# Mutating a minibinder against a bacterial acyl-CoA dehydrogenase

Target, a bacterial acyl-CoA dehydrogenase: MAGVRKGEIYEGDPKEAVKNLVAALKKDGYDFTVGIDPYTPIADSQRIVVAGRGIGEKKNMKLIEDLAYQAGASISSSRPVAETLKYVDINRYVGMSGQTFKGNLYIGVGVSGAGQHLKGIKDASTIVAINNSKNAAIFNNCDYGIVGDAMVILPLLIKELDNGEAKKPAPPMKKIKRSKPRKMAPTNPIYVDLGSGYEYNPELGDPENGIEPGTPFDKLPDSWVSPVSGEAKDQFIKMDVPEDRK

Starting binder: MSRERRREIRRLERELERLYEVMRRMIKVYQEALKYYQGENDEEIRERFDRHFFKKLRRVDEIERQIEELQ

Structure prediction before any mutation:
């Protein structure tokens, strides 16, 4: 049985609602002095800002990016925003069929609270909801909420979280570059099947299908297929991981 | 509702749960693979992932439709 949410909903004056929200978050121990690349993978993020359909036009995603930066959060969305509107990559939405968020802080903006979405965030430590409809289901499933227009609330919230100092920078996400040739540290790289998440590890082989340990991917018969998905070799991608697996 | 229908709904619900687990694993592996892909065009990898992932989403929707029809 899920724990009881605080359900503290702020209405009325937007500036006061934002100040109350930020004060409550700080009292709960949230620190807003450290930033992260807003496109950090959701699984590696302790905080997310989630765009729902209520964000409206794609240009308003700029507010989501700015809020994520100030909150030290990565960007996520509801399924319709990723799938139908395509405001974010399809791999970034949360919900039953997407990613499950178990981190500390979820801030939903324009999210209605569909059951499939709520099941993906039920284990978040703190759920904040910003929605213009007092009756949105998300408000029955949050710790803090603001009833208001996101286009009014988000600029105020961004400003309130901005302490006048640059956030501590996050590590670069694309540190590994492919523009320079380099020697492969491991002699037998791992190949992955994107259709199932299966990884072919040469050190393990695929003995149940006649592939002995130590067999490089390039030496697999052309007829070999992923034991999980049935995908042919040309659907695998090479992972150049410099590591010792011994 | 008949016992046959209830059994079929439970079967479909289990298939749906396994499908969600696969989809989550696909995302995890995809994001790790992007760190180390040796090709010139990350967009190609994203397009291949998207194609597979959208197939899974269509299957999710079909399973949900079948469950609805049995209720």
């Amino acid at each position: 049985m899920a724990g009881v949410r605080k359900g503290e909903i702020y209405e009325g004056d937007p500036k006061e609602a934002v100040k109350n929200l930020v004060a409550a978050l700080k009292k709960d121990g949230y620190d807003f002095t450290v930033g992260i690349d807003p496109y950090t993978p959701i699984a590696d993020s302790q905080r997310i800002v989630v765009a729902g359909r209520g964000i409206g036009e794609k240009k308003n995603m700029k507010l989501i990016e700015d809020l994520a930066y100030q909150a030290g959060a990565s960007i996520s969305s509801s399924r319709p925003v990723a799938e139908t509107l395509k405001y974010v990559d399809i791999n970034r939405y949360v919900g039953m069929s997407g990613q499950t968020f178990k981190g500390n802080l979820y801030i939903g903006v324009g999210v209605s609270g569909a059951g499939q979405h709520l099941k993906g965030i039920k284990d978040a430590s703190t759920i904040v909801a910003i929605n213009n409809s007092k009756n949105a289901a998300i408000f029955n499933n949050c710790d803090y909420g603001i009833v208001g227009d996101a286009m009014v609330i988000l600029p105020l919230l961004i400003k309130e979280l901005d302490n006048g100092e640059a956030k501590k920078p996050a590590p670069p996400m694309k540190k590994i570059k492919r523009s320079k040739p380099r020697k492969m540290a491991p002699t037998n790289p791992i190949y992955v099947d994107l259709g199932s998440g299966y990884e072919y590890n040469p050190e393990l082989g695929d003995p149940e299908n006649g592939i002995e340990p130590g067999t490089p991917f390039d030496k697999l018969p052309d007829s070999w297929v992923s034991p999980v998905s049935g995908e042919a070799k040309d659907q695998f991608i090479k992972m150049d991981v410099p590591e010792d697996r011994k | 509702m008949s016992r046959e229908r209830r059994r079929e709904i439970r079967r479909l619900e289990r298939e749906l749960e396994r499908l969600y687990e696969v989809m989550r694993r696909m995302i995890k592996v995809y994001q790790e693979a992007l760190k180390y892909y040796q090709g010139e065009n990350d967009e190609e990898i994203r397009e291949r992932f998207d194609r597979h992932f959208f197939k899974k989403l269509r299957r999710v929707d079909e399973i949900e439709r079948q469950i609805e029809e049995l209720q």

All structures and effects on binding described here are computed, not measured.

## Round 1: A33S+L57V

A33S+L57V is expected to hurt, so the starting design remains the running best. The binder's A33, in helix 1, only grazes target V192 and M239, while its L57, in helix 2, rests against target I90. Valine may be too short to reach I90, but the mutant cannot be placed reliably enough to tell.

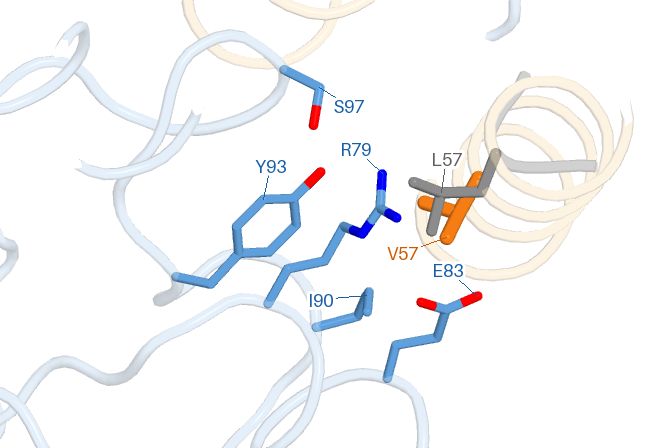
L57V near target R79, E83 and I90, with the old side chain gray, the new one orange and target residues blue. The close-ups each come from a single predicted structure, whose polar contacts are dashed; the text goes by what most predictions agree on, which may be fewer bonds.

## Round 2: Y20I+A33S

Y20I+A33S leaves predicted binding about the same and is dropped. In helix 1, isoleucine keeps tyrosine's contact with target M96 but loses S97. Binder S33 makes only faint contact, and its tolerance here suggests that L57V caused the previous loss.

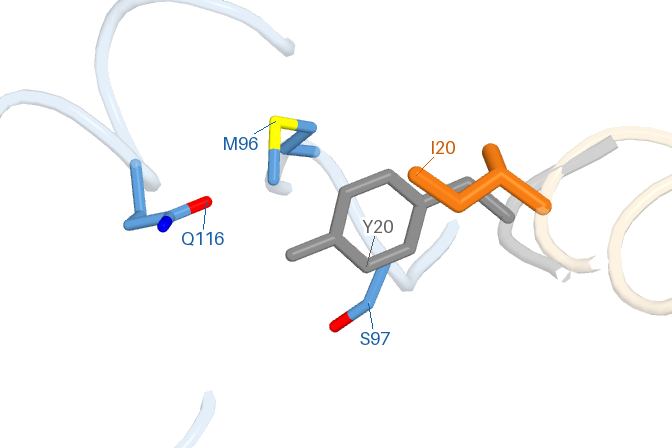
Y20I beside target M96 and S97.

## Round 3: Q31E+K35R

With Q31E+K35R, the design is predicted to bind far better and becomes the running best. Both helix 1 positions previously just skimmed the target. Now E31 hydrogen-bonds to target N91 and Q99, whose amides are natural donors for a carboxylate. Binder R35 lies against target I176, and its backbone bonds to target R178. Either mutation, or both, could supply the gain.

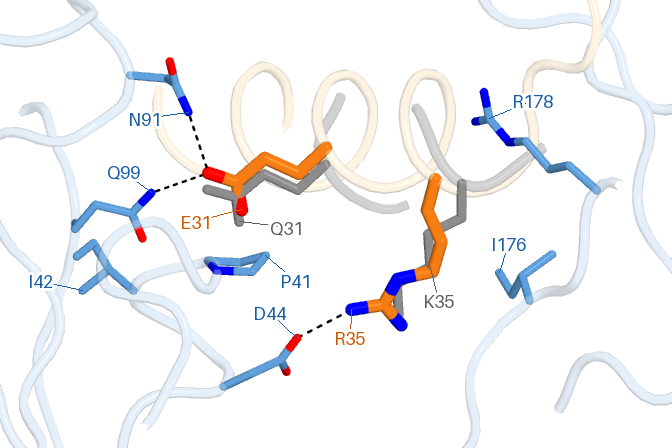
Q31E+K35R among target N91, Q99, I176 and R178.

## Round 4: Y37Q+H52L

Y37Q+H52L is computed to be roughly neutral and is not kept. Binder position 37, in the loop between the helices, makes little contact either way. In helix 2, leucine covers target L194 and G195 as histidine did, so the polar ring seems dispensable.

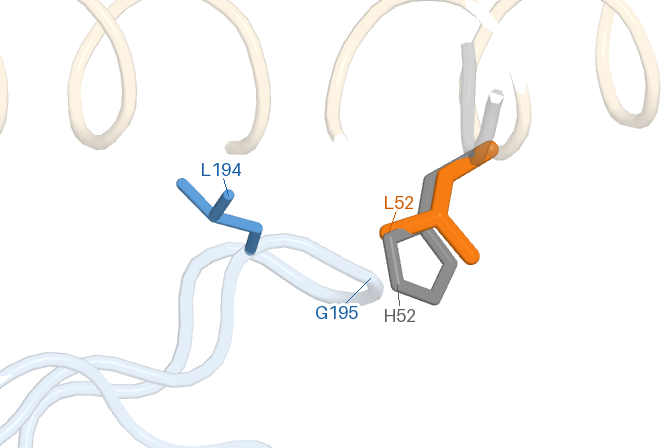
H52L beside target L194 and G195.

## Round 5: V29L+R48L+K56Y

V29L+R48L+K56Y is computed to be unfavorable. In helix 1, L29 retains target V192 and G197 but loses E199. In helix 2, L48 trades arginine's hydrogen bond to the target's Q235 backbone for packing, while Y56 stays peripheral. The missing bond may matter, though no mutation is isolated.

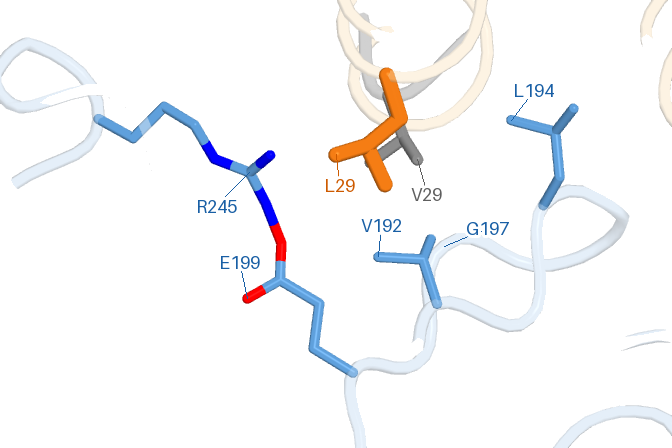
V29L near target V192, G197 and E199.

## Round 6: A33K+L57A

A33K+L57A is expected to hurt greatly. Binder K33 gains a salt bridge to target E199, but the binder shifts position. In the running best, L57 touches target R79, E83 and I90, whereas alanine reaches only R79. Binder F49 also leaves target I90 and N91, so lost packing plausibly outweighs the new charge pair.

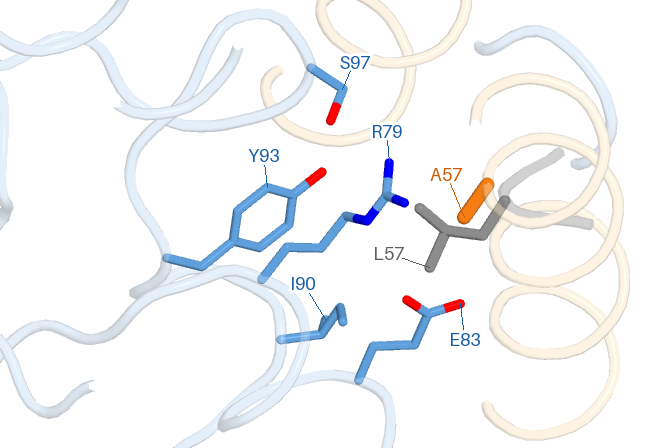
L57A facing target R79, E83 and I90.

## Round 7: V22T+L57Y

The V22T+L57Y variant is predicted to bind far worse. In helix 1, threonine preserves valine's contact with target S196. Binder Y57 hydrogen-bonds to target T84 but loses I90, as does binder F54. A large ring with a polar tip apparently fits this patch less well than leucine.

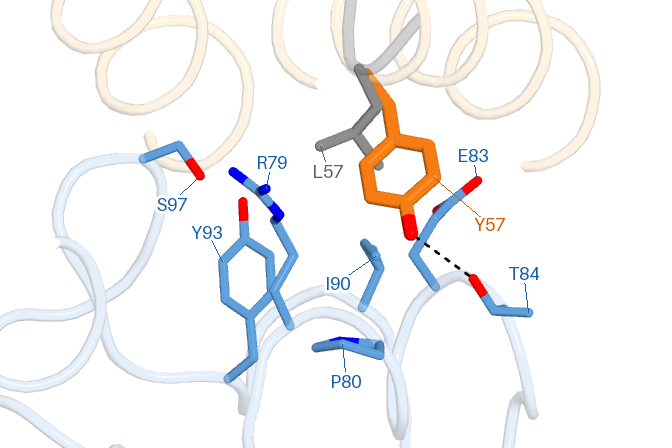
L57Y among target R79, E83, T84 and I90.

## Round 8: E31H+E32L+L57N

E31H+E32L+L57N is computed to be strongly unfavorable, and no dependable model of the complex emerges. The mutations replace the binder's hydrogen-bond partner for target N91 and Q99, its salt-bridge partner for target R245, and its leucine over target I90. Any of these could contribute.

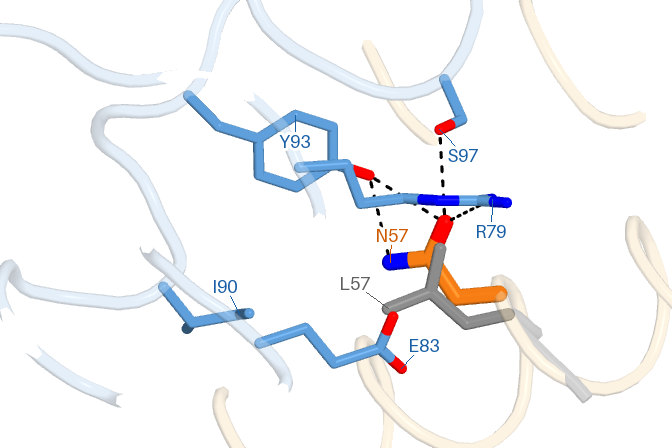
L57N near target R79, E83 and I90.

## Round 9: R24K+F54Y

R24K+F54Y is expected to help, and both mutations enter the running best. In helix 1, lysine keeps arginine's hydrogen bond to the target's M96 backbone and adds bonds to the G98 backbone and T100. Its compact ammonium group may suit this target loop.

In helix 2, tyrosine preserves phenylalanine's packing against target E83 and I90 while adding hydrogen bonds to K86 and the E83 backbone. Both conservative changes add polar contacts without sacrificing old ones, and their shares cannot be separated.

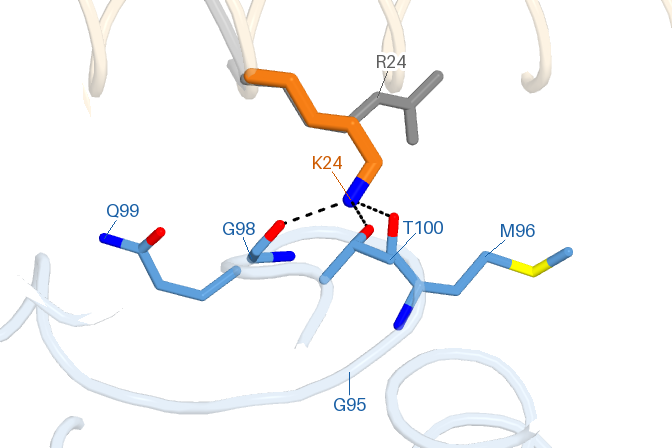
R24K beside target M96, G98 and T100.

## Round 10: Y37G+Q38V

Y37G+Q38V is expected to make little difference and is set aside. Glycine gives up tyrosine's packing against target I237, while binder V38 stays against target D240 and forms a main-chain hydrogen bond with K238. Loss and gain in this loop may cancel.

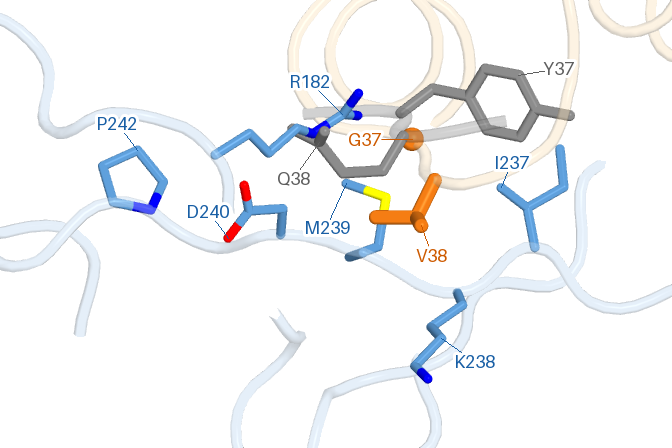
Y37G+Q38V along target I237, K238 and D240.

## Round 11: M23N+Y37G+D50E

Carrying M23N+Y37G+D50E, the design is predicted to bind better and takes over as the running best. In helix 1, asparagine replaces methionine's packing against target S97 with a hydrogen bond to that residue's backbone. In helix 2, the longer E50 reaches target I90, although it also approaches the like-charged D89.

Binder G37 again makes little contact. It accompanied no gain in round 10, which points toward N23 or E50 without proving either responsible.

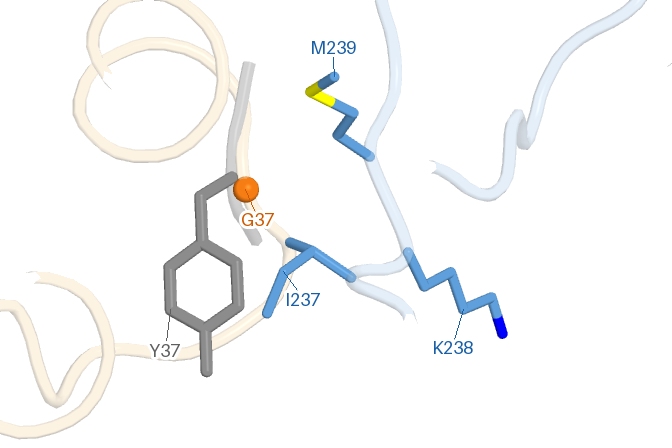
Y37G near target I237, K238 and M239.

## Round 12: Y20F+E31Y

Predicted binding hardly moves with Y20F+E31Y, and the running best stands. Binder F20 still covers target M96 and S97, so the hydroxyl appears unnecessary. Binder Y31 keeps the contact with target P41 and the hydrogen bond to N91, suggesting that bonding matters more here than negative charge.

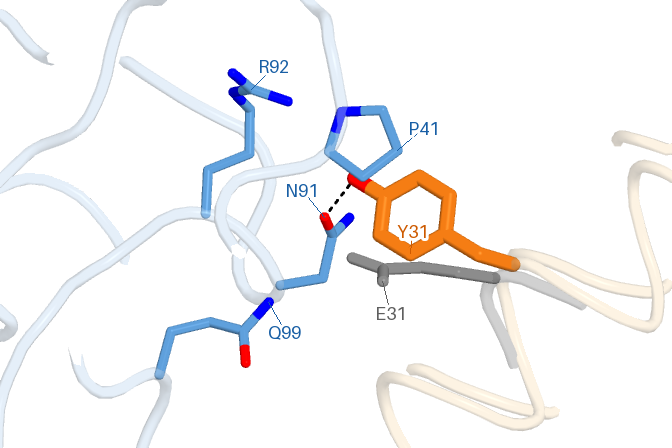
E31Y beside target P41, N91 and Q99.

## Round 13: R35S+L57K

R35S+L57K is expected to hurt severely. Serine removes a positive charge near target R182 but makes almost no contact. Binder K57 forms a salt bridge with target E83 while losing leucine's packing against R79, I90 and Y93. Again, a charge pair seems a poor substitute for nonpolar contact.

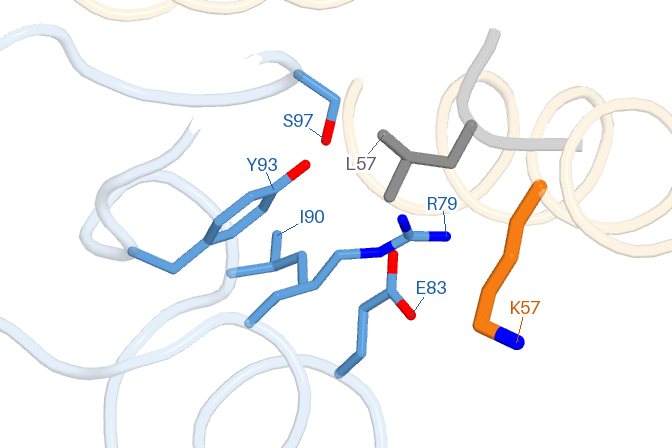
L57K among target R79, E83, I90 and Y93.

## Round 14: R51K+K56R

R51K+K56R is computed to be about neutral and is not carried forward. In helix 2, position 51 loses a faint contact with target Q235, and R56 gains a hydrogen bond to the target's G195 backbone. Such a peripheral bond may do little more than replace one with water.

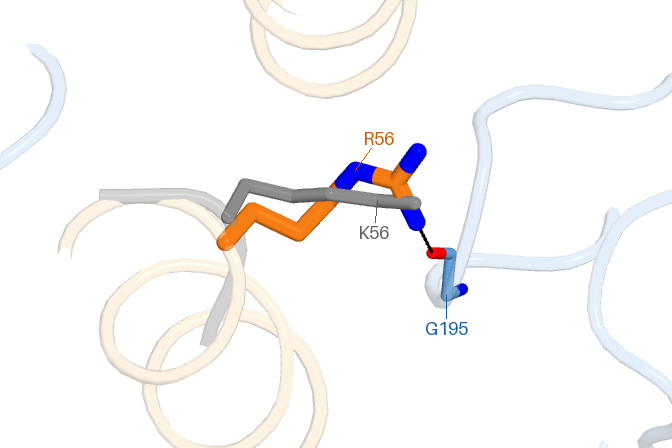
K56R beside target G195.

## Round 15: I27Y+E32W

The I27Y+E32W variant is predicted to bind much worse. In helix 1, Y27 meets target N91, G98 and Q99 just as isoleucine did. Binder W32 touches target I190, V192 and M239 but forfeits the salt bridge to R245. Binder K24 also loses its bonds to the target backbone at M96 and G98, so the bulky rings may disturb how the helix sits.

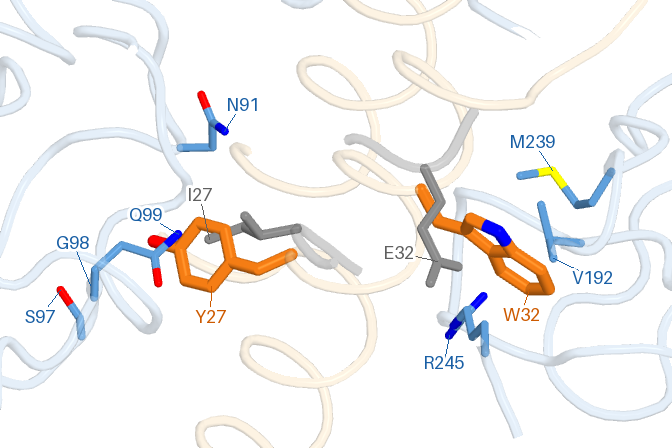
I27Y+E32W with target N91, G98, Q99, V192, M239 and R245.

## Round 16: Y36L+K56S

Y36L+K56S is expected neither to help nor to hurt appreciably, and is dropped. At the end of helix 1, tyrosine spans target M239 through P242, whereas leucine touches only M239. Binder S56 has no lasting contact. The contacts do not explain why the lost packing costs so little.

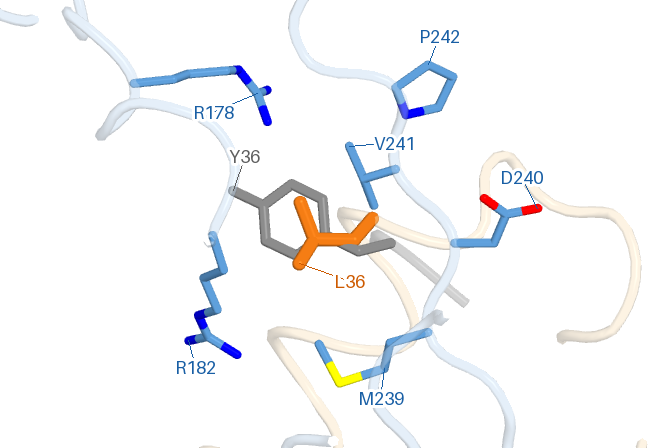
Y36L beside target M239, D240, V241 and P242.

## The final design: M23N+R24K+Q31E+K35R+Y37G+D50E+F54Y

The overall best combines the mutations of rounds 3, 9 and 11. It is predicted to bind far better than the start, with a confidently modelled interface.

Final binder: MSRERRREIRRLERELERLYEVNKRMIKVYEEALRYGQGENDEEIRERFERHFYKKLRRVDEIERQIEELQ

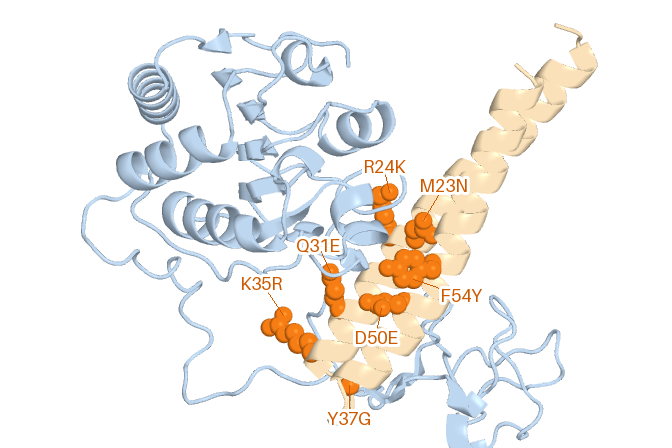
The final complex, with the target pale blue, the binder pale orange and side chains that differ from the start as orange spheres.

## What this target wants from a binder

The predictions favor nonpolar cover over target I90 and Y93, supplied by binder F49, F53, Y54 and L57, with Y54 also hydrogen-bonding to target K86. Leucine looks best kept at 57: every variant with a smaller, aromatic, polar or charged replacement is predicted to bind worse, although each carries other mutations.

Along helix 1, they favor hydrogen-bonding side chains: N23 and K24 for the target backbone from M96 to G98, and glutamate or tyrosine at 31 for target N91. Binder R35 and E50 arrive with predicted gains, but their own roles remain uncertain. Binder positions 20, 36 to 38, 51 and 52 tolerate the changes tried.

The predictions argue against placing large rings at binder positions 27 and 32 together, and against gaining a salt bridge or hydrogen bond at the expense of packing around target I90.